Mutating a minibinder against YtxJ

The target was the bacillithiol system redox-active protein YtxJ from an Acidobacteriaceae bacterium.

Target sequence: MFRWGRTEAQNVPELTTVQDYEALLSRDLAIVFKHSPACVGSWLAHATVSQFLKSQPETAVYLVCVRRHRDLSRHIADHTGVQHASPQVLVFRKGQVVKTASHDQITPELLASVRESV

Starting sequence of the 93-residue minibinder: SSNSDEEVAKYIEILKEIAEEMEEVIEKYKERLEDDDDDDDDDDEEEKMEELEAQAKNVKEIIKAVQKKPDPELAKTFAEIFVKAFKDFIDDN

The two are predicted to dock like this:
């Protein structure tokens, strides 16, 4: 199987099941990044998210491949009420979405802002 | 922070080499389909080659984006991402 999502576990680990998604919701801070391998803009966002995770390696950051795990992507949109987009970042605190960004809005400044409690 | 045009060019060259190797894999696959093996209708292998072709196209667009706004850390990050992705693709074959 030659899908990109499996090889991305070391840079941004992949989220593949609803159960693993729901387990994230108990974390103080979790970031879910919806990624489409078919879109150049999504790869640009992926690089930004990868650089953030390198600088903040203890942050729970997970990738959802929207092509490979379409049902999970839809479940997240239904659960959060956030309209689906890719690329898209959703920031969770204790299971609540506190920040979202799509496309050009996924910037280093946005990701740095999730460190909050300052 | 001093920018290094040579560092960006190094990573752009790596990205170009990856795109060329991806295209070479795709070309060899297409040559196998043109040979006298008519019943080789492997949907899984064809799907893999379509994904690889899309990624080669994405790498080329990323090269253009990096050339337009040179950033050594961004170029390095892309090179690392696609070197690993292509290496994993080869290892799975």
């Amino acid at each position: 199987m030659f899908r990109w999502g499996r090889t991305e576990a070391q840079n941004v680990p992949e989220l593949t099941t609803v159960q693993d998604y729901e387990a994230l919701l108990s974390r103080d801070l979790a970031i879910v990044f919806k990624h489409s391998p078919a879109c150049v803009g999504s790869w640009l966002a992926h690089a930004t998210v990868s650089q953030f995770l390198k600088s903040q390696p203890e942050t729970a950051v997970y990738l959802v491949c929207v092509r490979r795990h379409r049902d999970l992507s839809r479940h997240i949109a239904d659960h959060t009420g956030v309209q689906h987009a890719s690329p898209q970042v959703l920031v969770f605190r204790k299971g609540q979405v506190v920040k979202t960004a799509s496309h050009d809005q996924i910037t280093p400044e946005l990701l740095a802002s999730v460190r909050e409690s300052v | 922070s001093s920018n290094s045009d040579e560092e960006v060019a190094k990573y752009i060259e790596i990205l170009k080499e990856i795109a060329e190797e991806m295209e070479e894999v795709i070309e060899k696959y297409k040559e196998r389909l043109e040979d006298d093996d008519d019943d080789d209708d492997d949907d899984d292998e064809e799907e893999k080659m379509e994904e690889l072709e899309a990624q080669a196209k994405n790498v080329k667009e990323i090269i253009k984006a990096v050339q337009k706004k040179p950033d050594p850390e961004l170029a390095k990050t892309f090179a690392e991402i696609f070197v690993k992705a292509f290496k994993d693709f080869i290892d799975d074959n």

Every structure and binding effect here is a computational prediction, and none was measured.

The first design mutated the binder's Glu51 to Asn in helix 3 and Ile81 to Thr in helix 4. Neither had known contacts, since the starting binder could not be placed reliably on the target. Benchmarked against that start, the variant ranked lower for predicted binding. Its placement was also uncertain.

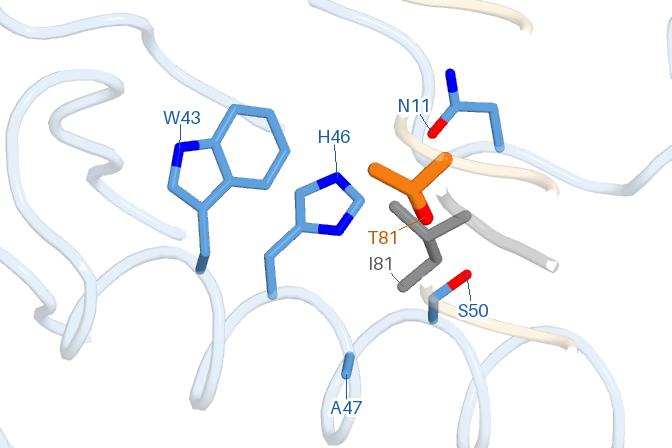
Ile81 to Thr near the target's Trp43, His46 and Ala47, with the old side chain gray, the new one orange and target residues blue. These views use one predicted model apiece and draw its polar contacts as dashes; a bond that most other predictions lack is treated as absent in the text.

The next design changed Lys48 to Tyr, Phe82 to Tyr and Asp92 to Gly, all without established contacts. Together they lowered predicted affinity. No dependable pose emerged to explain why.

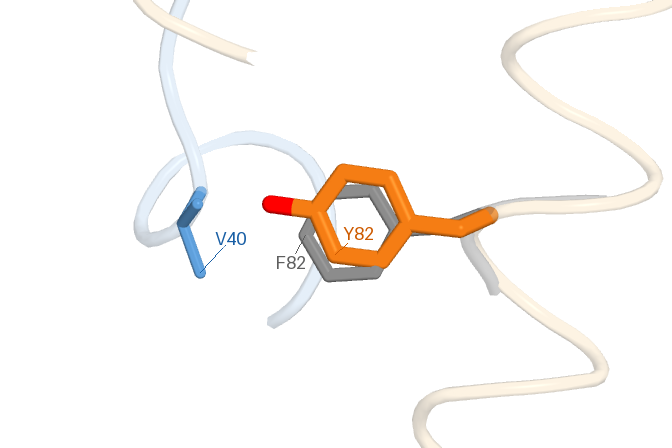
Phe82 to Tyr with the target's Val40, the old binder laid onto the new pose.

Glu51 to Lys reversed the charge of a residue with no assigned partner. With it, the binder was predicted to hold the target less firmly. The pose stayed unresolved, though positive charge may have been unwelcome here.

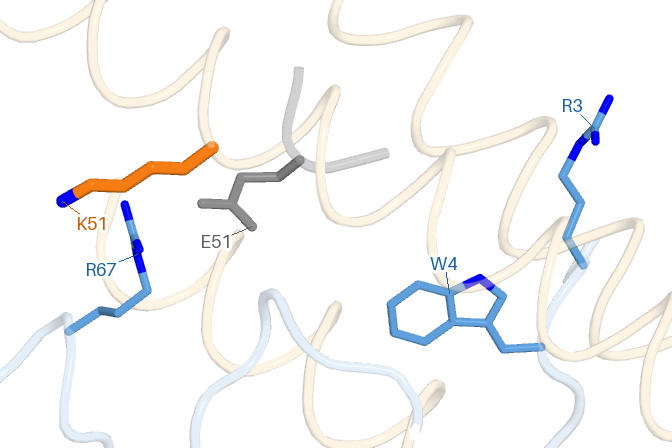
Glu51 to Lys with the target's Arg3, Trp4 and Arg67.

Thr77 to Asp and Asp92 to Gly altered two helix 4 residues whose contacts were unknown. The modelled interface was likely worse than that of the running best, still the start. No trustworthy contacts supplied a reason.

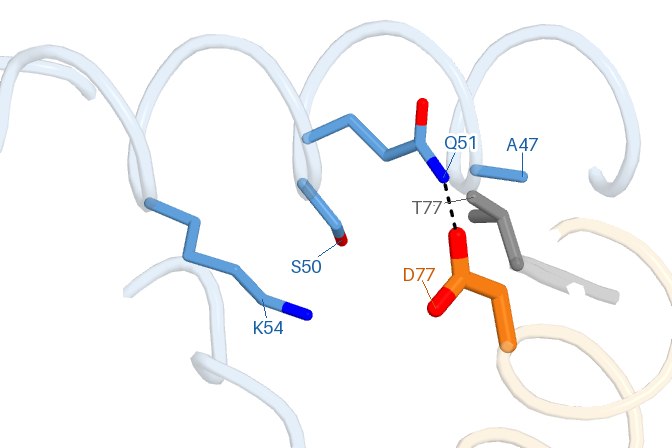
Thr77 to Asp with the target's Ala47, Ser50, Gln51 and Lys54.

Another design combined Lys48 to Arg, Glu80 to Leu and Lys84 to Arg, again without known partners. It ranked below the running best for computed binding, and its uncertain placement left the cause open.

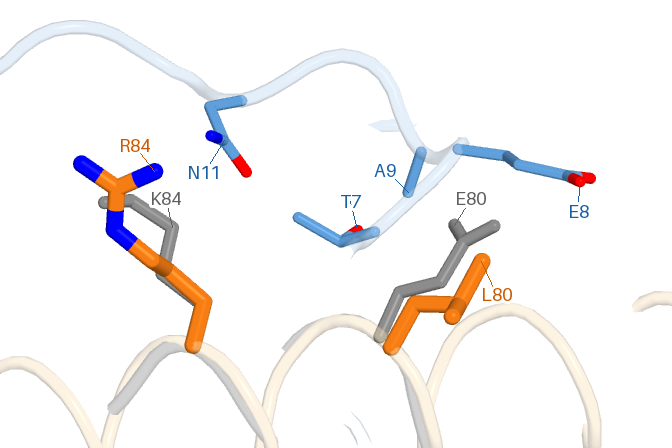
Glu80 to Leu and Lys84 to Arg with the target's Thr7, Glu8, Ala9 and Asn11, the old binder laid onto the new pose.

Glu51 to Asp shortened that unplaced side chain by one carbon and kept its charge. This raised predicted affinity greatly, and the design became the running best. The binder now had a credible pose, with Asp51 resting against the target's Pro37 and forming a salt bridge to its Arg67. Since Glu, Asn and Lys all lacked such a pose, the site probably needed both negative charge and short reach.

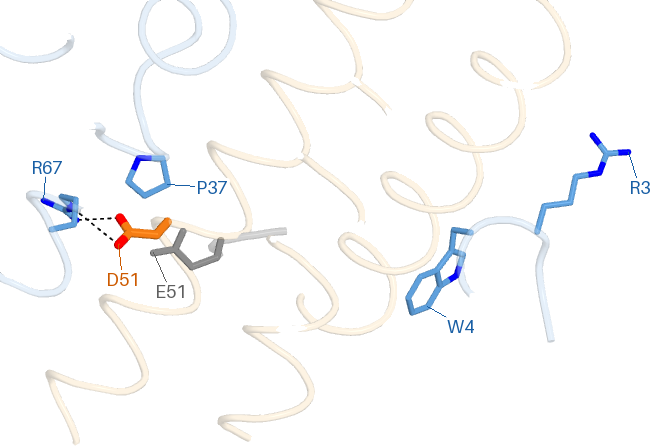
Glu51 to Asp with the target's Pro37 and Arg67.

Ile18 to Met, Glu80 to Tyr and Lys84 to Leu came next. On the target, Ile18 had touched Trp4, Glu80 had paired with Lys54 while lying near the like-charged Glu8, and Lys84 had leaned on Ala9 and Asn11. The mutated binder was predicted to hold far less firmly, and it lost its defined pose. Removing the salt bridge may have contributed, but no mutation was isolated.

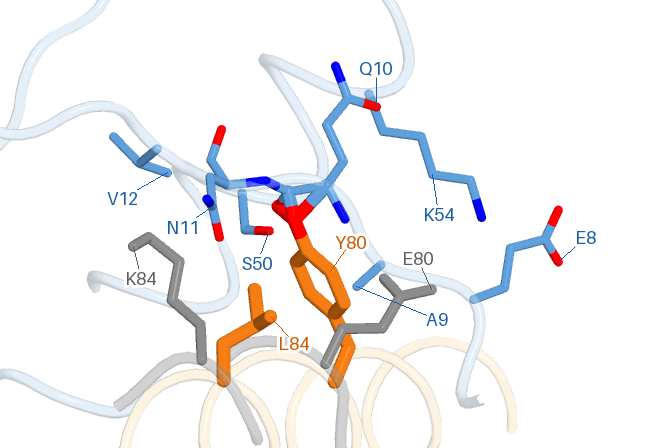
Glu80 to Tyr and Lys84 to Leu with the target's Glu8, Ala9, Asn11 and Lys54.

The following design changed Glu13 to Leu, Asp51 to Glu and Ile62 to Arg. Glu13 had grazed the target's Arg3, Asp51 had engaged its Pro37 and Arg67, and Ile62 had covered its Val40. The modelled interface was likely much worse than that of the running best, with no reliable placement. Undoing Asp51 was a plausible cause, as was putting a charge against nonpolar valine.

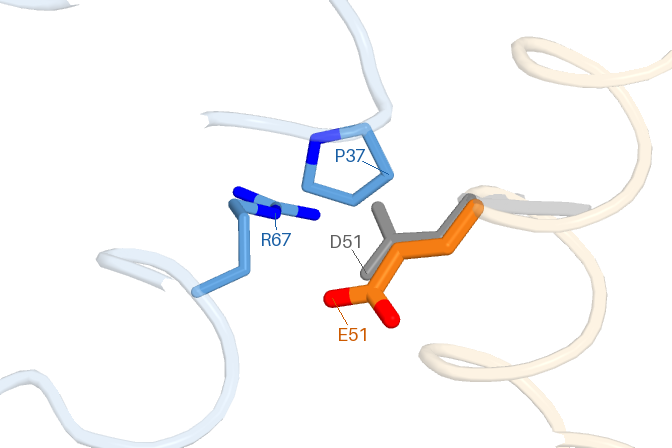
Asp51 to Glu with the target's Pro37 and Arg67, the variant laid onto the earlier design's pose.

Glu17 to Ala was paired with Lys84 to Phe. Glu17 had touched the target's Arg3 and hydrogen bonded to the backbone of Arg3 and Trp4, while Lys84 had met its Ala9 and Asn11. Against the running best, this variant ranked far lower for predicted binding, and its pose became uncertain. Alanine's side chain cannot hydrogen bond, and phenylalanine may have fitted poorly where flexible lysine had lain.

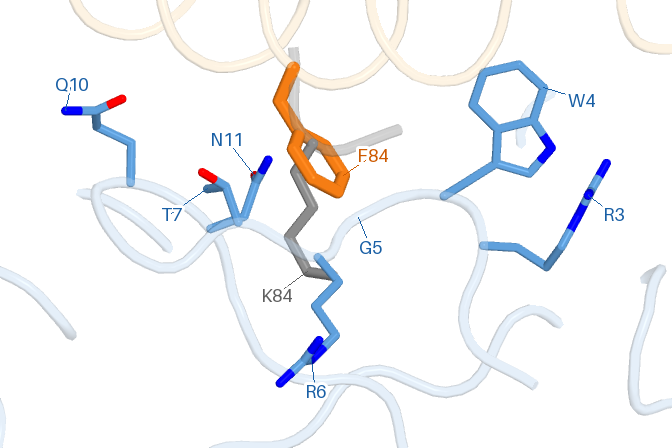
Lys84 to Phe with the target's Arg6, Thr7, Gln10 and Asn11.

Glu17 to Leu then came with Ala79 to Tyr and Asp92 to Glu. Glu17 had made those backbone bonds, Ala79 had no lasting partner, and Asp92 had brushed the target's Arg68. The mutations sharply lowered predicted affinity and left no clear pose. Losing the carboxylate at position 17 again was suggestive, although other mutations accompanied it both times.

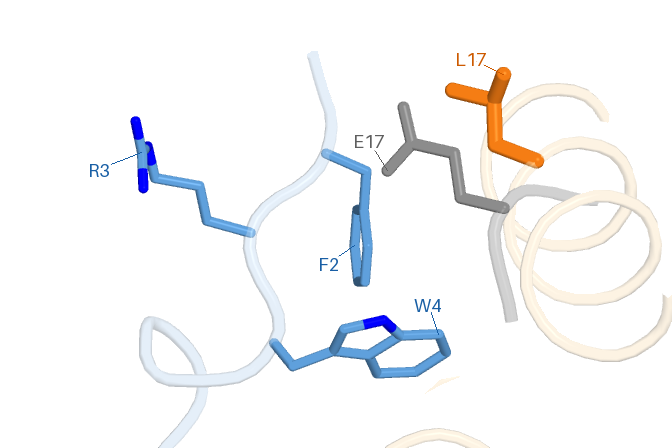
Glu17 to Leu with the target's Phe2, Arg3 and Trp4.

Ile90 to Trp enlarged a helix 4 residue that had lain against the target's Trp4. With it, the binder was expected to hold less firmly. Trp90 met the target's Phe2 instead. The binder's Ile14 and Glu17 lost contacts with the target's Arg3, although Glu21 gained a salt bridge to it and Glu17 settled against Trp4. The bulky ring probably rearranged the target's N-terminal segment at a net cost.

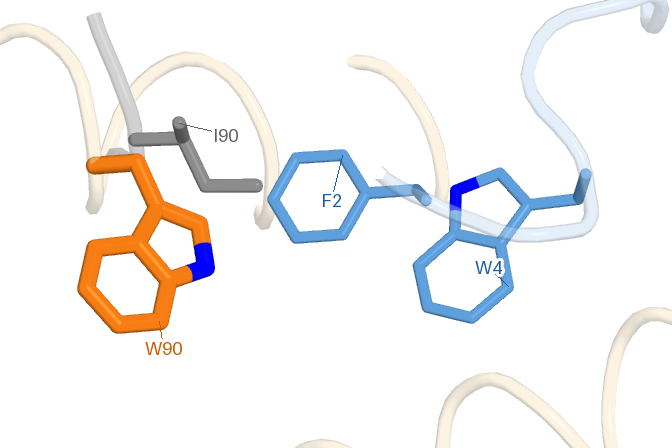
Ile90 to Trp with the target's Phe2 and Trp4.

The next design combined Asn58 to Ser, Glu80 to Asp and Ile81 to Leu. On the target, Asn58 had bonded to the Pro37 backbone and touched Val40 and Trp43, Glu80 had sat near Glu8 and paired with Lys54, and Ile81 had contacted Trp43, His46 and Ala47. The modelled interface was likely better than that of the running best, so all three were carried forward. Ser58 lay against the target's Val40 and hydrogen bonded to its backbone, Leu81 kept His46 and Ala47, and Asp80 only skimmed Thr7 and Glu8. Some contacts with the target's Arg3 and Trp4 disappeared. A closer fit at Val40 or less repulsion from Glu8 might have outweighed these losses.

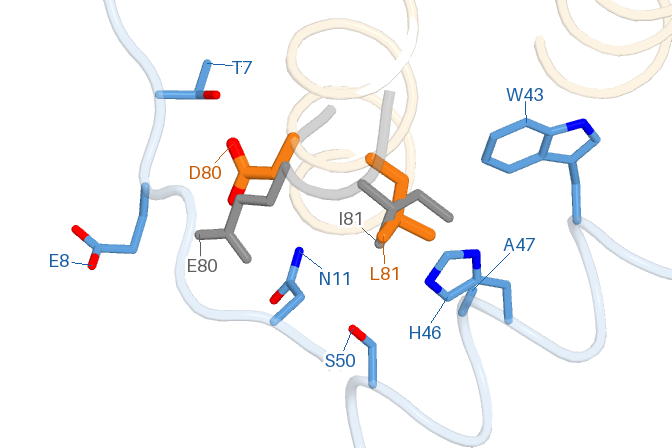
Ile81 to Leu and Glu80 to Asp with the target's Thr7, Glu8, Trp43, His46 and Ala47.

Glu61 to Asp, Phe78 to Tyr and Leu81 to Val followed. On the target, Glu61 had touched Val40, Phe78 had covered Leu44 and Ala47, and Leu81 had met His46 and Ala47. The variant ranked far below the running best for computed binding. Asp61 scarcely reached Val40, Tyr78 kept the same partners, and Val81 exchanged Ala47 for Trp43. Thinner packing or a hydroxyl in a nonpolar patch perhaps outweighed a new salt bridge from the binder's Glu50 to the target's Arg67.

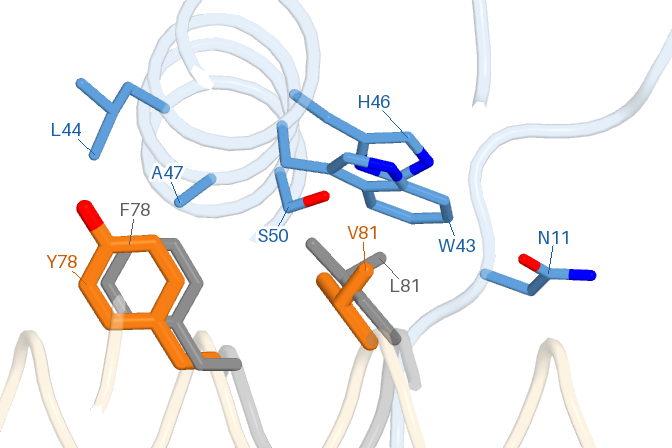
Leu81 to Val and Phe78 to Tyr with the target's Trp43, Leu44, His46 and Ala47.

Another design changed Glu17 to Tyr, Glu21 to Pro and Ser58 to Asp. Glu17 had paired with the target's Arg3 and touched its Trp4, Glu21 had no consistent contact, and Ser58 had bonded to the target's Val40. Predicted affinity fell steeply, and the binder could no longer be placed. Proline may have disrupted helix 1, though the lost salt bridge or a charge beside Val40 could also have been responsible.

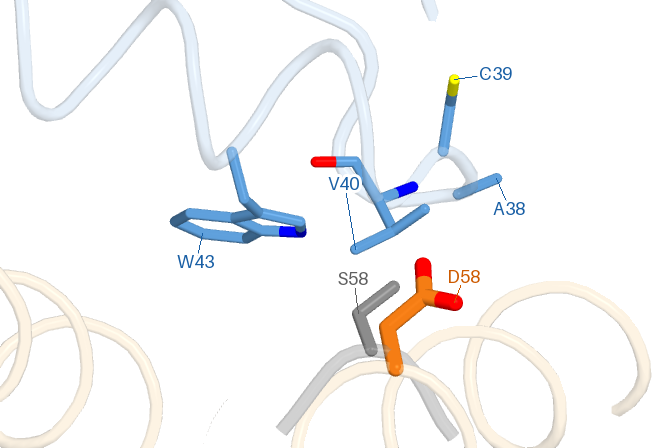
Ser58 to Asp with the target's Ala38, Cys39, Val40 and Trp43, the variant laid onto the earlier design's pose.

Phe78 to Leu removed the ring that had covered the target's Leu44 and Ala47. The binder was predicted to hold about as firmly, and the running best stayed unchanged. Leu78 touched the target's Trp43 and Ala47, while the binder's Ile62 picked up Leu44. Nonpolar bulk apparently mattered more here than aromaticity.

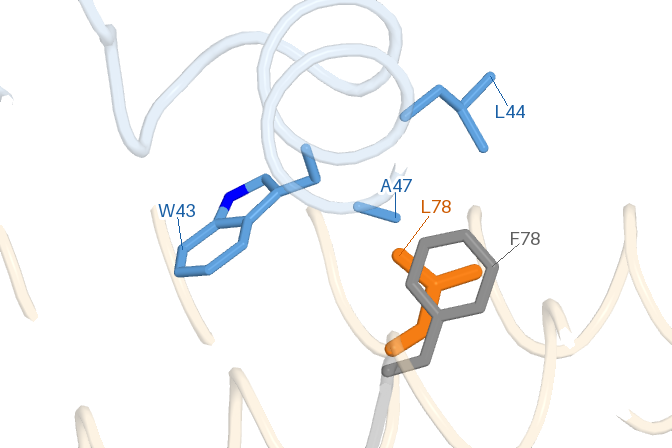
Phe78 to Leu with the target's Trp43, Leu44 and Ala47.

Phe78 to Leu was then joined by Gln55 to Leu and Phe82 to Met. On the target, Phe78 had met Leu44 and Ala47, Gln55 had touched Pro37 and Trp43, and Phe82 had rested on Trp43. The modelled interface was likely worse than that of the running best. All three new residues touched Trp43, but Leu55 missed Pro37. The binder's Ser58 and Ile62 stopped packing against the target's Val40, and its Glu47 lost a salt bridge to Arg70. Since Leu78 alone was roughly neutral, suspicion fell on the other two mutations.

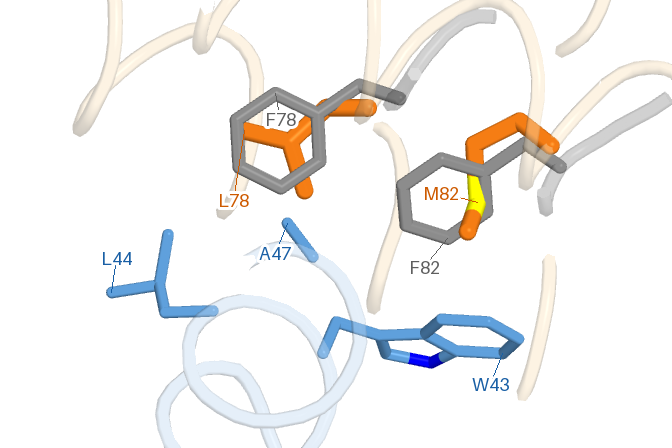
Phe78 to Leu and Phe82 to Met with the target's Trp43, Leu44 and Ala47.

Tyr11 to Asn was combined with Lys76 to Glu. Tyr11 had no persistent contact, and Lys76 had sat near the target's like-charged Lys54. This variant ranked above the running best for predicted binding and replaced it. The binder's Asn11 hydrogen bonded to the target's Arg6, which also gained a salt bridge from Asp80, packing from Val83 and a glancing contact from Glu76. Engaging Arg6 and relieving lysine repulsion may both have helped.

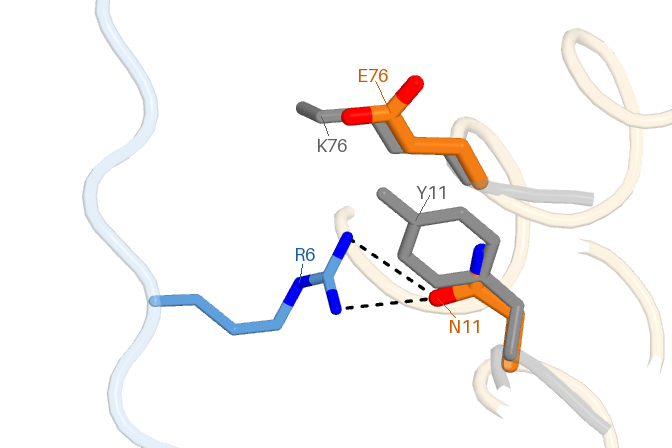
Lys76 to Glu and Tyr11 to Asn with the target's Arg6.

That design was the overall best, ranking far above the start for predicted binding, with a confidently modelled interface. It carried Tyr11 to Asn, Glu51 to Asp, Asn58 to Ser, Lys76 to Glu, Glu80 to Asp and Ile81 to Leu.

Final sequence: SSNSDEEVAKNIEILKEIAEEMEEVIEKYKERLEDDDDDDDDDDEEEKMEDLEAQAKSVKEIIKAVQKKPDPELAETFADLFVKAFKDFIDDN

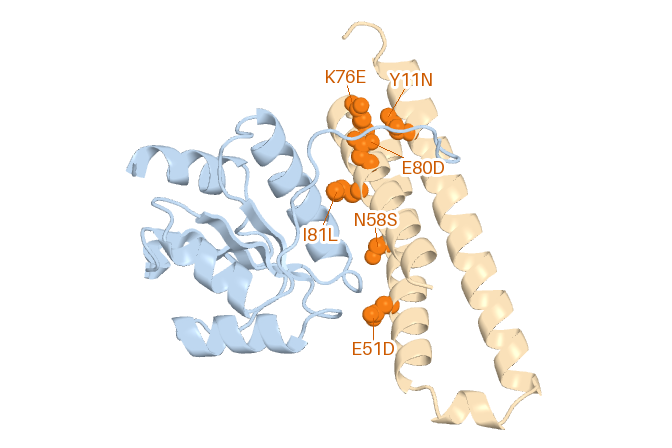
The whole final complex, with the target pale blue, the binder pale orange and side chains that differ from the start as orange spheres.

The predictions favored short acidic or polar side chains facing this target's basic residues. The clearest case was the binder's Asp51 opposite the target's Arg67. Binder Glu47 also paired with the target's Arg67 and Arg70, Asp80 paired with its Arg6 and Lys54, and Asn11 bonded to its Arg6.

The target's helical patch of Val40, Trp43, Leu44 and Ala47 appeared to suit nonpolar binder residues, namely Ile62, Phe or Leu at 78, Leu81 and Phe82, with small Ser58 reaching the Val40 backbone. The target's Trp4 was enclosed by the binder's Ile14, Ile18, Val83 and Phe86, with Glu17 supplying a hydrogen bond.

The predictions argued against Glu or Lys at binder position 51 and Trp at 90. More tentatively, because these mutations came in groups, they disfavored replacing Glu17 or Lys84, adding charge at 58 or 62, and putting proline in helix 1.